# Fitting a helical minibinder to a 7-cyano-7-deazaguanine reductase

A binder at this site has to cover a chemically mixed surface. Loops bearing proline, valine and phenylalanine adjoin an alanine-rich helix, whose small side chains offer little to grip, and charged groups lie among the nonpolar ones. The target is NADPH-dependent 7-cyano-7-deazaguanine reductase from Actinomycetota, and the binder is a 63-residue miniprotein that presents two helices to it.

Target sequence: MSESTPGTITALGREVRGPMDHLEWFPAPEHCTRVRFSSDELSSVCPITGQPDHSSVVIEYEPGQRCIESKSLKLYLWSFRDRPVFAEALAAEIAAEVNRTVEPRGVKVVVTQHVRGGIVTEATAEL

Starting binder: SRRESLKERYELFYQAFLEFSREAARLARENRRKGYRYRQLDMFSKHYYRKYREYRRLYLETQ

The predicted pose of the binder on its target:
């Protein structure tokens, strides 16, 4: 069953649409053996307190036949903004979506939740 | 390093999502009983139950 259609994002000269609950992909170029994304702008909601959490994320993967389309990644990360989620679950969910979308040879996702109460949480999902 | 097959990866994911859902549901019930905030935990639990079902379907469909 097909989950998404690549190439449906039309970004040339258009405003960015709202958040997306999935990633999109394009065919991996020859010789592209590793891709790493990082963002300091990963926001979500604490499931305990209901307050905003601010995190950074690093996503690194070894492409098979597909690469993540980066505009879809921006919109996908934005979709967590109102989601109650612990950092550990967030890392796992992002790794699962990368795996589903691009079927990489390997994937590593590190979520670093910024300081709250003197603790920094760093959660890694790796496959 | 060893790499799991696609089917094995889906199994690892759905197991994790079910665990996330069950633990959040347990915490939500405890907080509800104590009169503390619980709705965000319920939302978390329901989301990961949906993810569990989604990834279990992927597992069953994958050879």
């Amino acid at each position: 069953m097909s989950e998404s259609t690549p190439g449906t994002i039309t970004a040339l000269g258009r405003e960015v649409r709202g958040p997306m609950d999935h990633l999109e992909w394009f065919p991996a170029p020859e010789h592209c053996t590793r891709v790493r994304f990082s963002s300091d702008e990963l926001s979500s909601v604490c499931p305990i307190t209901g307050q905003p959490d601010h995190s950074s994320v690093v996503i690194e993967y070894e492409p098979g036949q597909r690469c993540i389309e980066s505009k879809s990644l921006k919109l996908y990360l934005w979709s967590f903004r109102d989601r109650p989620v612990f950092a550990e679950a967030l890392a796992a969910e992002i790794a699962a979506e990368v795996n589903r979308t691009v079927e990489p040879r390997g994937v590593k996702v590190v979520v670093t939740q910024h300081v709250r109460g003197g603790i920094v949480t760093e959660a890694t999902a790796e496959l | 390093s060893r790499r799991e097959s696609l089917k094995e990866r889906y199994e690892l994911f759905y197991q994790a999502f079910l665990e996330f859902s069950r633990e959040a549901a347990r915490l939500a019930r405890e907080n509800r009983r104590k009169g503390y905030r619980y709705r965000q935990l319920d939302m978390f639990s329901k989301h990961y139950y949906r993810k569990y079902r989604e990834y279990r379907r992927l597992y069953l469909e994958t050879q």

All structures and outcomes here are computed predictions, untested by experiment. Each mutant is built on, and compared with, the best design so far, called the template. Changed residues always belong to the binder.

## 1. L12I/L27Y/M43E

In helix 1, L12 grazes the target's L127 and L27 has no steady partner; M43 in helix 2 rests on target P84.

With these changes, predicted binding is weaker than the template's. I12 reaches L127, Y27 meets target I48 and E43 keeps P84, but binder R37 loses its hydrogen bond to the target's T49 backbone. The contacts do not clearly explain the decline.

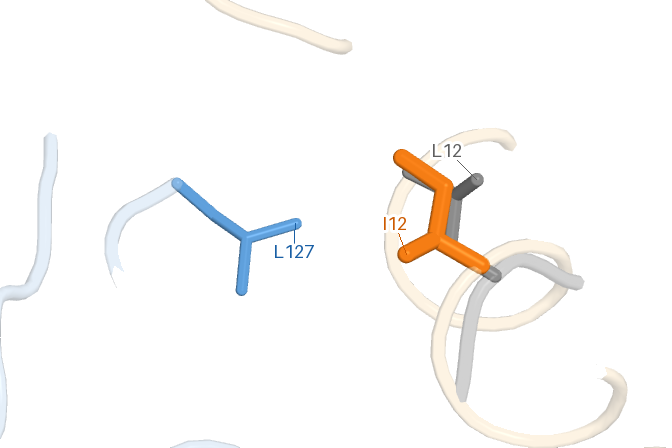
L12I beside target L127, with the old side chain gray, the new one orange and target residues blue. The close-ups each come from a single predicted structure, whose polar contacts are dashed; the text goes by what most predictions agree on, which may be fewer bonds.

## 2. L12V/F44R/L58I

L12 skims target L127, and L58 lies against target R100. F44, in helix 2, covers the target's P47, P84, V85, F86 and A89.

Modelled binding deteriorates sharply, and no reliable complex emerges. Placing a charge on the greasy patch under F44 is the likeliest cause.

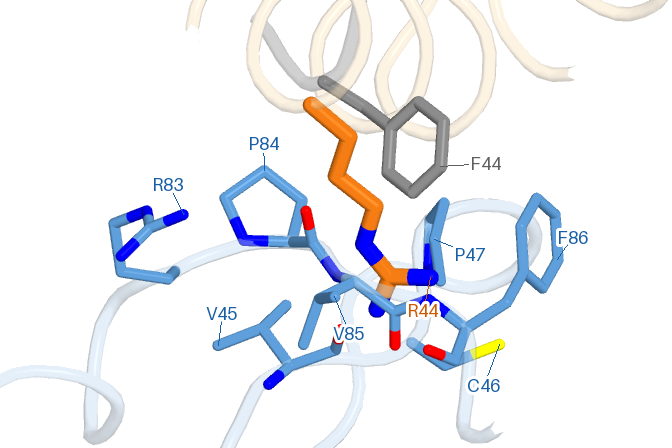
F44R overlaid on the template's pose, near target P47 and R83 to F86.

## 3. R3E/F13M/F44L

R3, in the opening loop, forms a salt bridge with target E62 and hydrogen-bonds to the R105 backbone. F13 in helix 1 spans target A95, A96, N99 and L127, while F44 covers its nonpolar patch.

Predicted affinity is greatly diminished. E3 loses its partners, M13 retains only A96 and L127, and L44 no longer reaches V85 or A89. Both the charge reversal and the loss of broad rings may contribute.

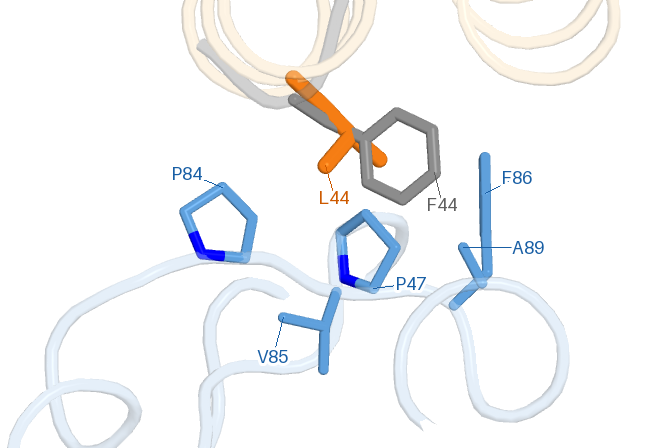
F44L with target P47, P84, V85, F86 and A89.

## 4. Y36I/L41Y/F44E

Y36, in the connecting loop, has no lasting contact. L41 in helix 2 touches target P47, I48 and F86, next to F44's patch.

The prediction is impaired binding. I36 stays free, Y41 hydrogen-bonds to the P47 backbone, and E44 forms a salt bridge with target R83. Both give up F86, suggesting that the polar gains do not repay the lost nonpolar cover.

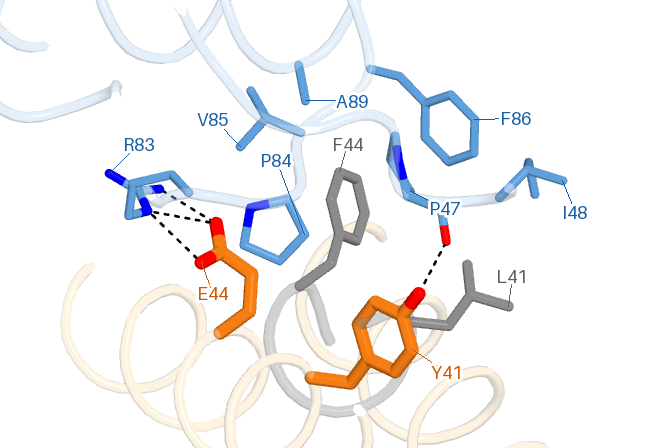
F44E and L41Y among target P47, I48, R83, P84 and F86.

## 5. L12H/F44I/Y48L

L12 brushes target L127. One helical turn from F44 and its patch, Y48 lies over target V85, A89 and E93 and hydrogen-bonds to E93.

Computed binding comes out far weaker, with no trustworthy placement of the binder. The aliphatic replacements remain greasy but probably lack the rings' reach, and leucine cannot supply the hydrogen bond.

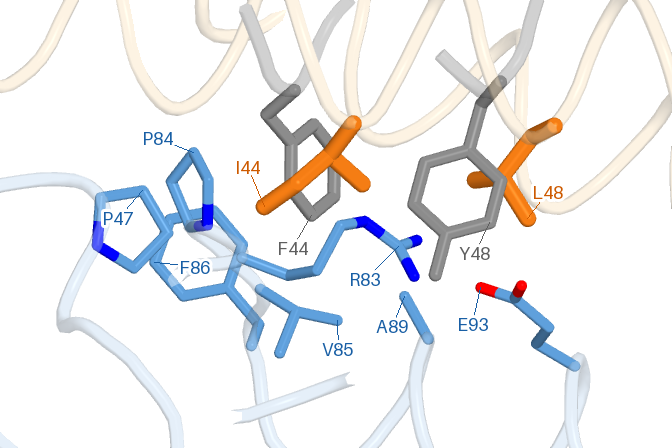
F44I and Y48L superposed on the template's pose, near target V85, F86, A89 and E93.

## 6. E4Y/R37K/Q40L

E4, in the opening loop, hardly meets target L127. R37, in the connecting loop, hydrogen-bonds to the T49 backbone, and Q40 in helix 2 sits against target P47 and P84.

Predicted binding improves, and this mutant becomes the template. Y4 settles against L127 and L40 takes over both prolines, although K37 lets go of T49 and binder F44 slips off P47. Nonpolar side chains plausibly suit these nonpolar partners better, but no single change can be credited.

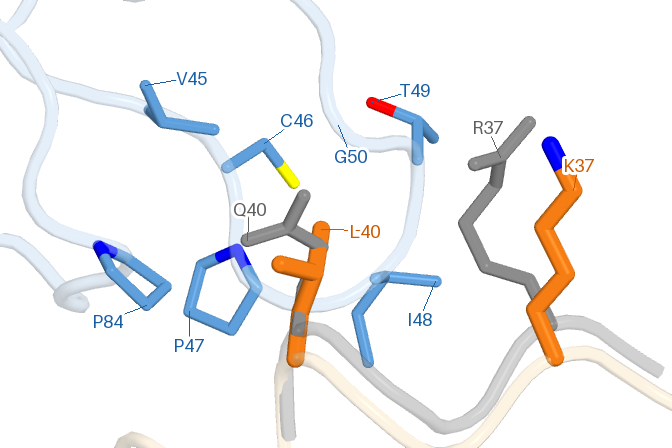
Q40L and R37K near target P47, I48, T49 and P84.

## 7. S1K/R9W/L41I

The terminal S1 has no steady partner. R9 in helix 1 hydrogen-bonds to target N99 and the P104 backbone, and L41 touches target P47, I48 and F86.

Affinity is predicted to fall below the template's. K1 remains free, W9 spreads across N99, P104 to G106 and L127 without those hydrogen bonds, and I41 misses F86. Extra surface seems a poor substitute for arginine's polar anchoring.

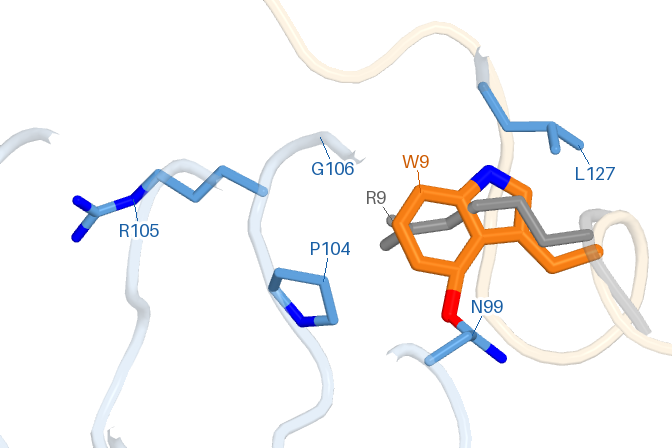
R9W with target N99, P104, R105, G106 and L127.

## 8. R9E/F13L/F20M

All three sit in helix 1: R9 bonds to target N99 and P104, F13 covers A95, A96, N99 and L127, and F20 covers A89 and A92.

The calculation gives severely impaired binding and no dependable arrangement. Glutamate cannot donate arginine's hydrogen bonds, and the alanine-rich surface probably needs bulky rings to fill the space above it.

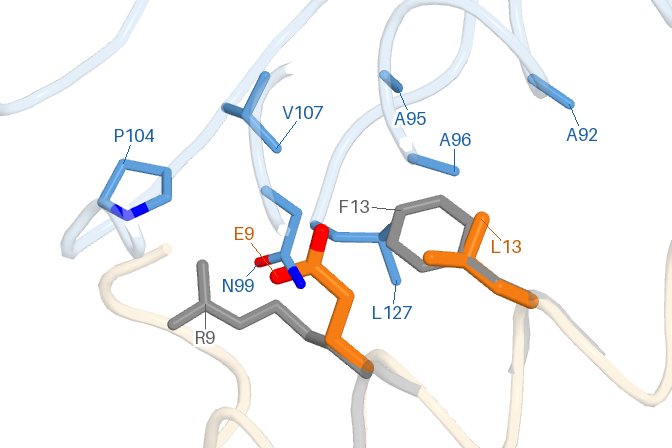
R9E and F13L laid onto the template's pose, near target A95, A96, N99, P104 and L127.

## 9. R2P/F13D/L40R

R2, in the opening loop, makes no steady contact. F13 lies along the target helix, and L40 meets target P47 and P84.

With this set, predicted binding is weaker. P2 touches target R105, D13 hydrogen-bonds to N99, and R40 bonds to the P47 and I48 backbone. However, D13 leaves A95 and L127, and binder F17 and L41 lose A92 and P47 respectively, so poorer packing may outweigh the new bonds.

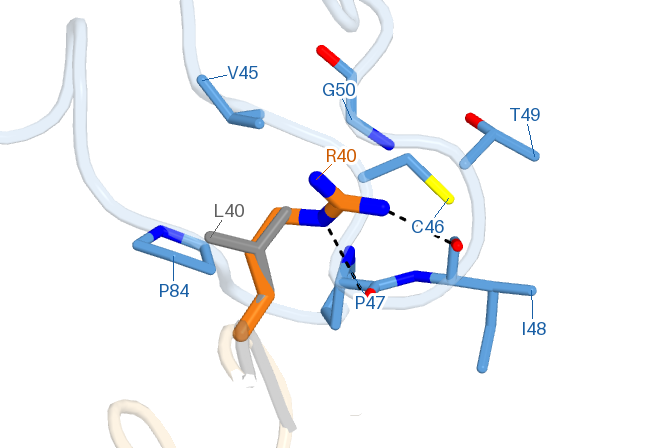
L40R beside target P47, I48, G50 and P84.

## 10. Y36R/M43E/F44Y

Y36 has no steady partner, M43 rests on target P84, and F44 now covers target V85, F86 and A89.

Modelled binding improves, making this the new template. R36 stays free, E43 keeps P84, and Y44 holds the same patch while regaining P47. Further away, binder L6 gains target N99 and Y10 gains R100. A retained, slightly longer ring is a plausible reason, though it is not tested alone; M43E also appears in the weaker mutant 1.

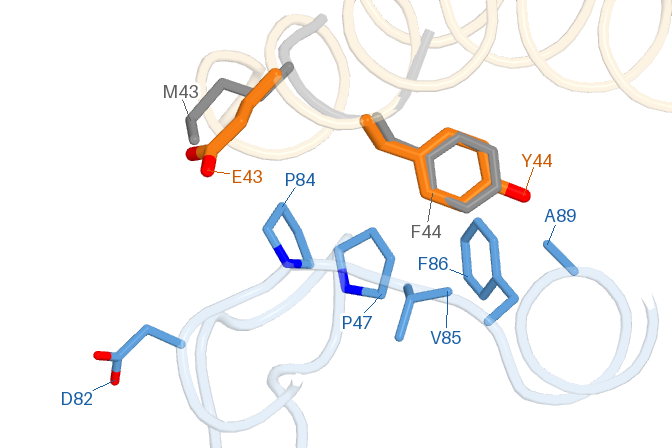
F44Y and M43E with target P47, P84, V85, F86 and A89.

## 11. R9H/L27M/E43D

R9 hydrogen-bonds to target N99 and the backbone of P104 and R105. L27 only grazes target I48, and E43 lies against P84.

Computed affinity drops steeply. H9 keeps the N99 bond but loses the backbone, M27 finds target F86, and D43 nearly leaves P84. Shortening the side chains at 9 and 43 probably puts their partners out of reach.

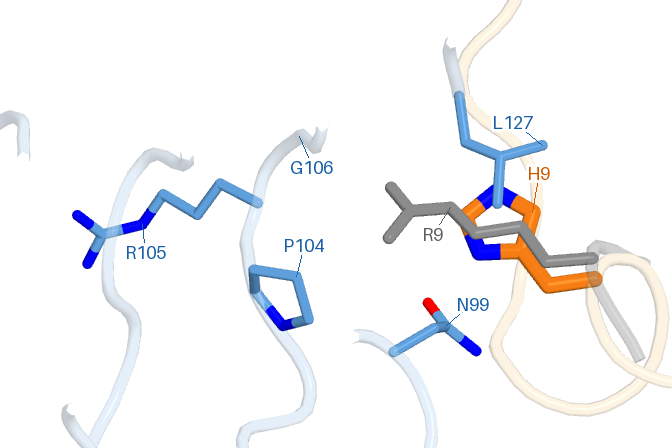
R9H near target N99, P104, R105 and L127.

## 12. R9V/Y44K/H47D

R9 ties down the target's P104 loop, and Y44 covers the patch around F86. H47, in helix 2, hydrogen-bonds to target R83 and E93.

Predicted binding is heavily impaired, and the binder has no credible position. Valine's side chain cannot hydrogen-bond, lysine brings charge to a nonpolar patch, and aspartate may be repelled by E93; any of these could be responsible.

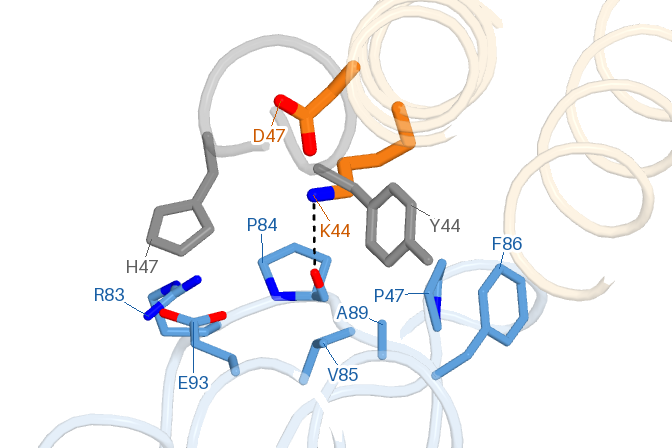
Y44K and H47D near target R83, V85, F86 and E93.

## 13. R9E/L41D/H47R

R9 bonds to the target's N99 and loop backbone, L41 touches P47, I48 and F86, and H47 links R83 with E93.

Binding comes out far weaker in the prediction, which yields no convincing complex. Aspartate suits L41's greasy surroundings poorly, and R47 may repel R83. Still, the recurring loss of R9 makes it a leading suspect.

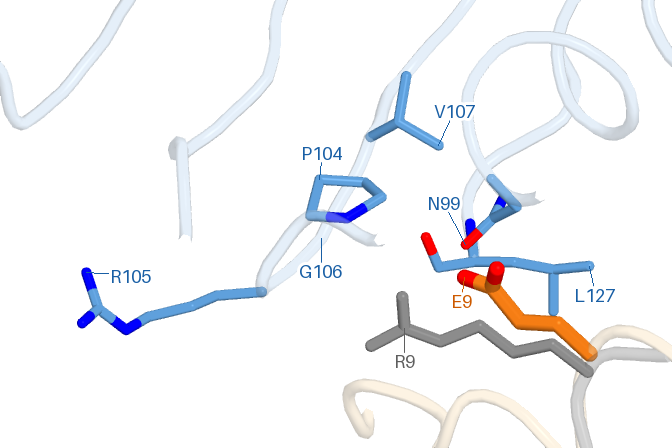
R9E overlaid on the template's pose, beside target N99 and P104 to V107.

## 14. Y4E/F20Y/Y44F

Y4 lies against target L127, F20 against A89 and A92, and Y44 against P47, V85, F86 and A89.

Predicted binding deteriorates. Y20 keeps both alanines, but E4 loses L127 and F44 trades P47 for P84. Since two changes restore starting residues, the result supports tyrosine at 4 or 44, although a cost from Y20's hydroxyl cannot be excluded.

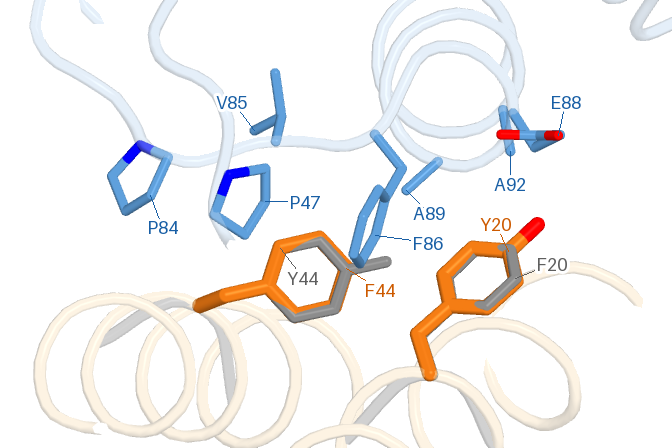
Y44F and F20Y with target P47, P84, F86, A89 and A92.

## 15. L6V/L40F/E43Q

L6, early in helix 1, touches target N99 and E103. L40 meets target P47 and P84, and E43 also meets P84.

Expected affinity is diminished. V6 loses its partners, while F40 extends to V45, T49 and G50, and Q43 keeps P84. Valine's shorter reach is the most visible defect, and the larger ring at 40 apparently does not compensate.

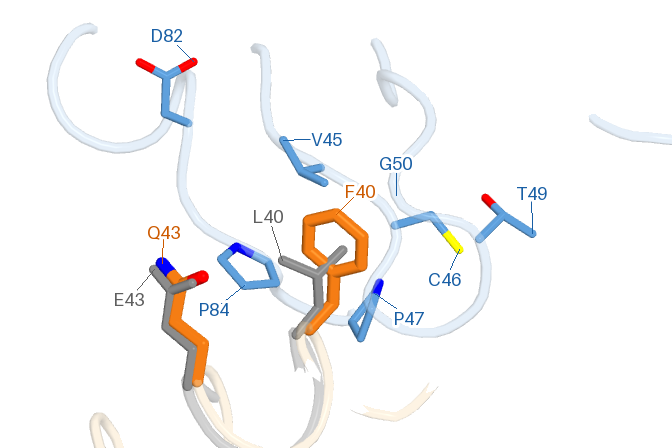
L40F and E43Q near target V45, P47, T49, G50 and P84.

## 16. F17I/E54D/Y55I

F17 in helix 1 covers target A92, E93 and A96. In helix 2, E54 brushes target R100, while Y55 rests on A96 and R100 and hydrogen-bonds to the A96 and E97 backbone.

The modelled result is greatly impaired binding. D54 has no steady contact, and both isoleucines scarcely reach A96. These short, branched side chains probably leave gaps over the target helix, and I55 lacks tyrosine's hydroxyl.

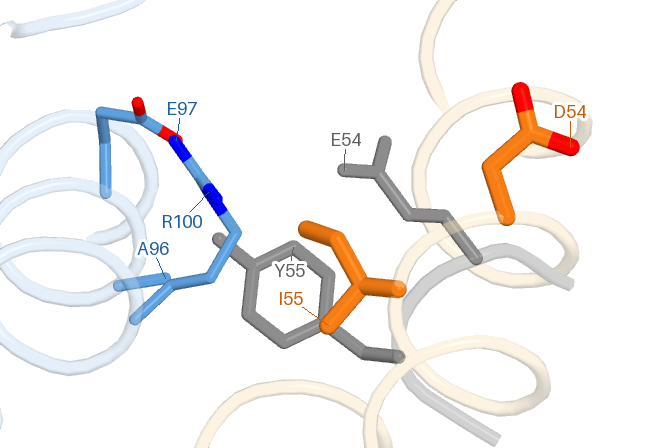
Y55I and E54D beside target A96, E97 and R100.

## What the target favors

The best design is mutant 10, which carries E4Y/Y36R/R37K/Q40L/M43E/F44Y. Its interface is confidently modelled, and its predicted binding is far better than the starting binder's.

Final binder: SRRYSLKERYELFYQAFLEFSREAARLARENRRKGRKYRLLDEYSKHYYRKYREYRRLYLETQ

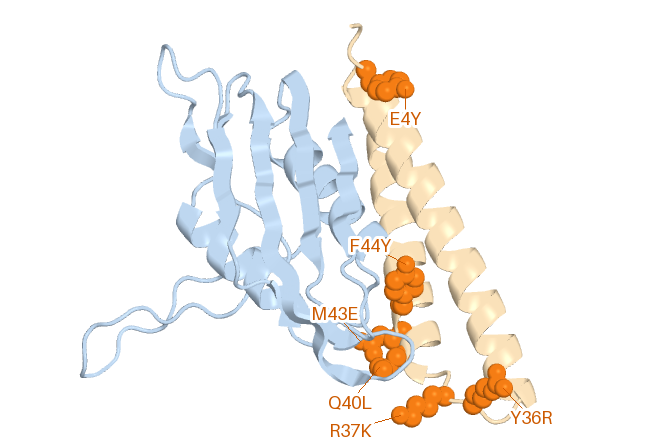
The final complex, with the target pale blue, the binder pale orange and side chains that differ from the start as orange spheres.

Because changes come in groups, preferences at single positions remain inferences. The predictions favor an aromatic ring at binder position 44, probably tyrosine, over the target's P47, V85, F86 and A89, with leucines at 40 and 41 against the neighboring loops. Along the target's alanine-rich helix they favor phenylalanines at 13, 17 and 20 and tyrosines at 48 and 55. At the edge, binder Y4 and L6 add cover over target L127, N99 and E103.

The favored polar anchors are binder R9, reaching target N99 and the P104 and R105 backbone; R3, paired with target E62; and H47, between target R83 and E93. The predictions argue against replacing R9, exchanging interface rings for aliphatic side chains, putting charge at 41 or 44, and buying a new hydrogen bond or salt bridge at the expense of nonpolar packing.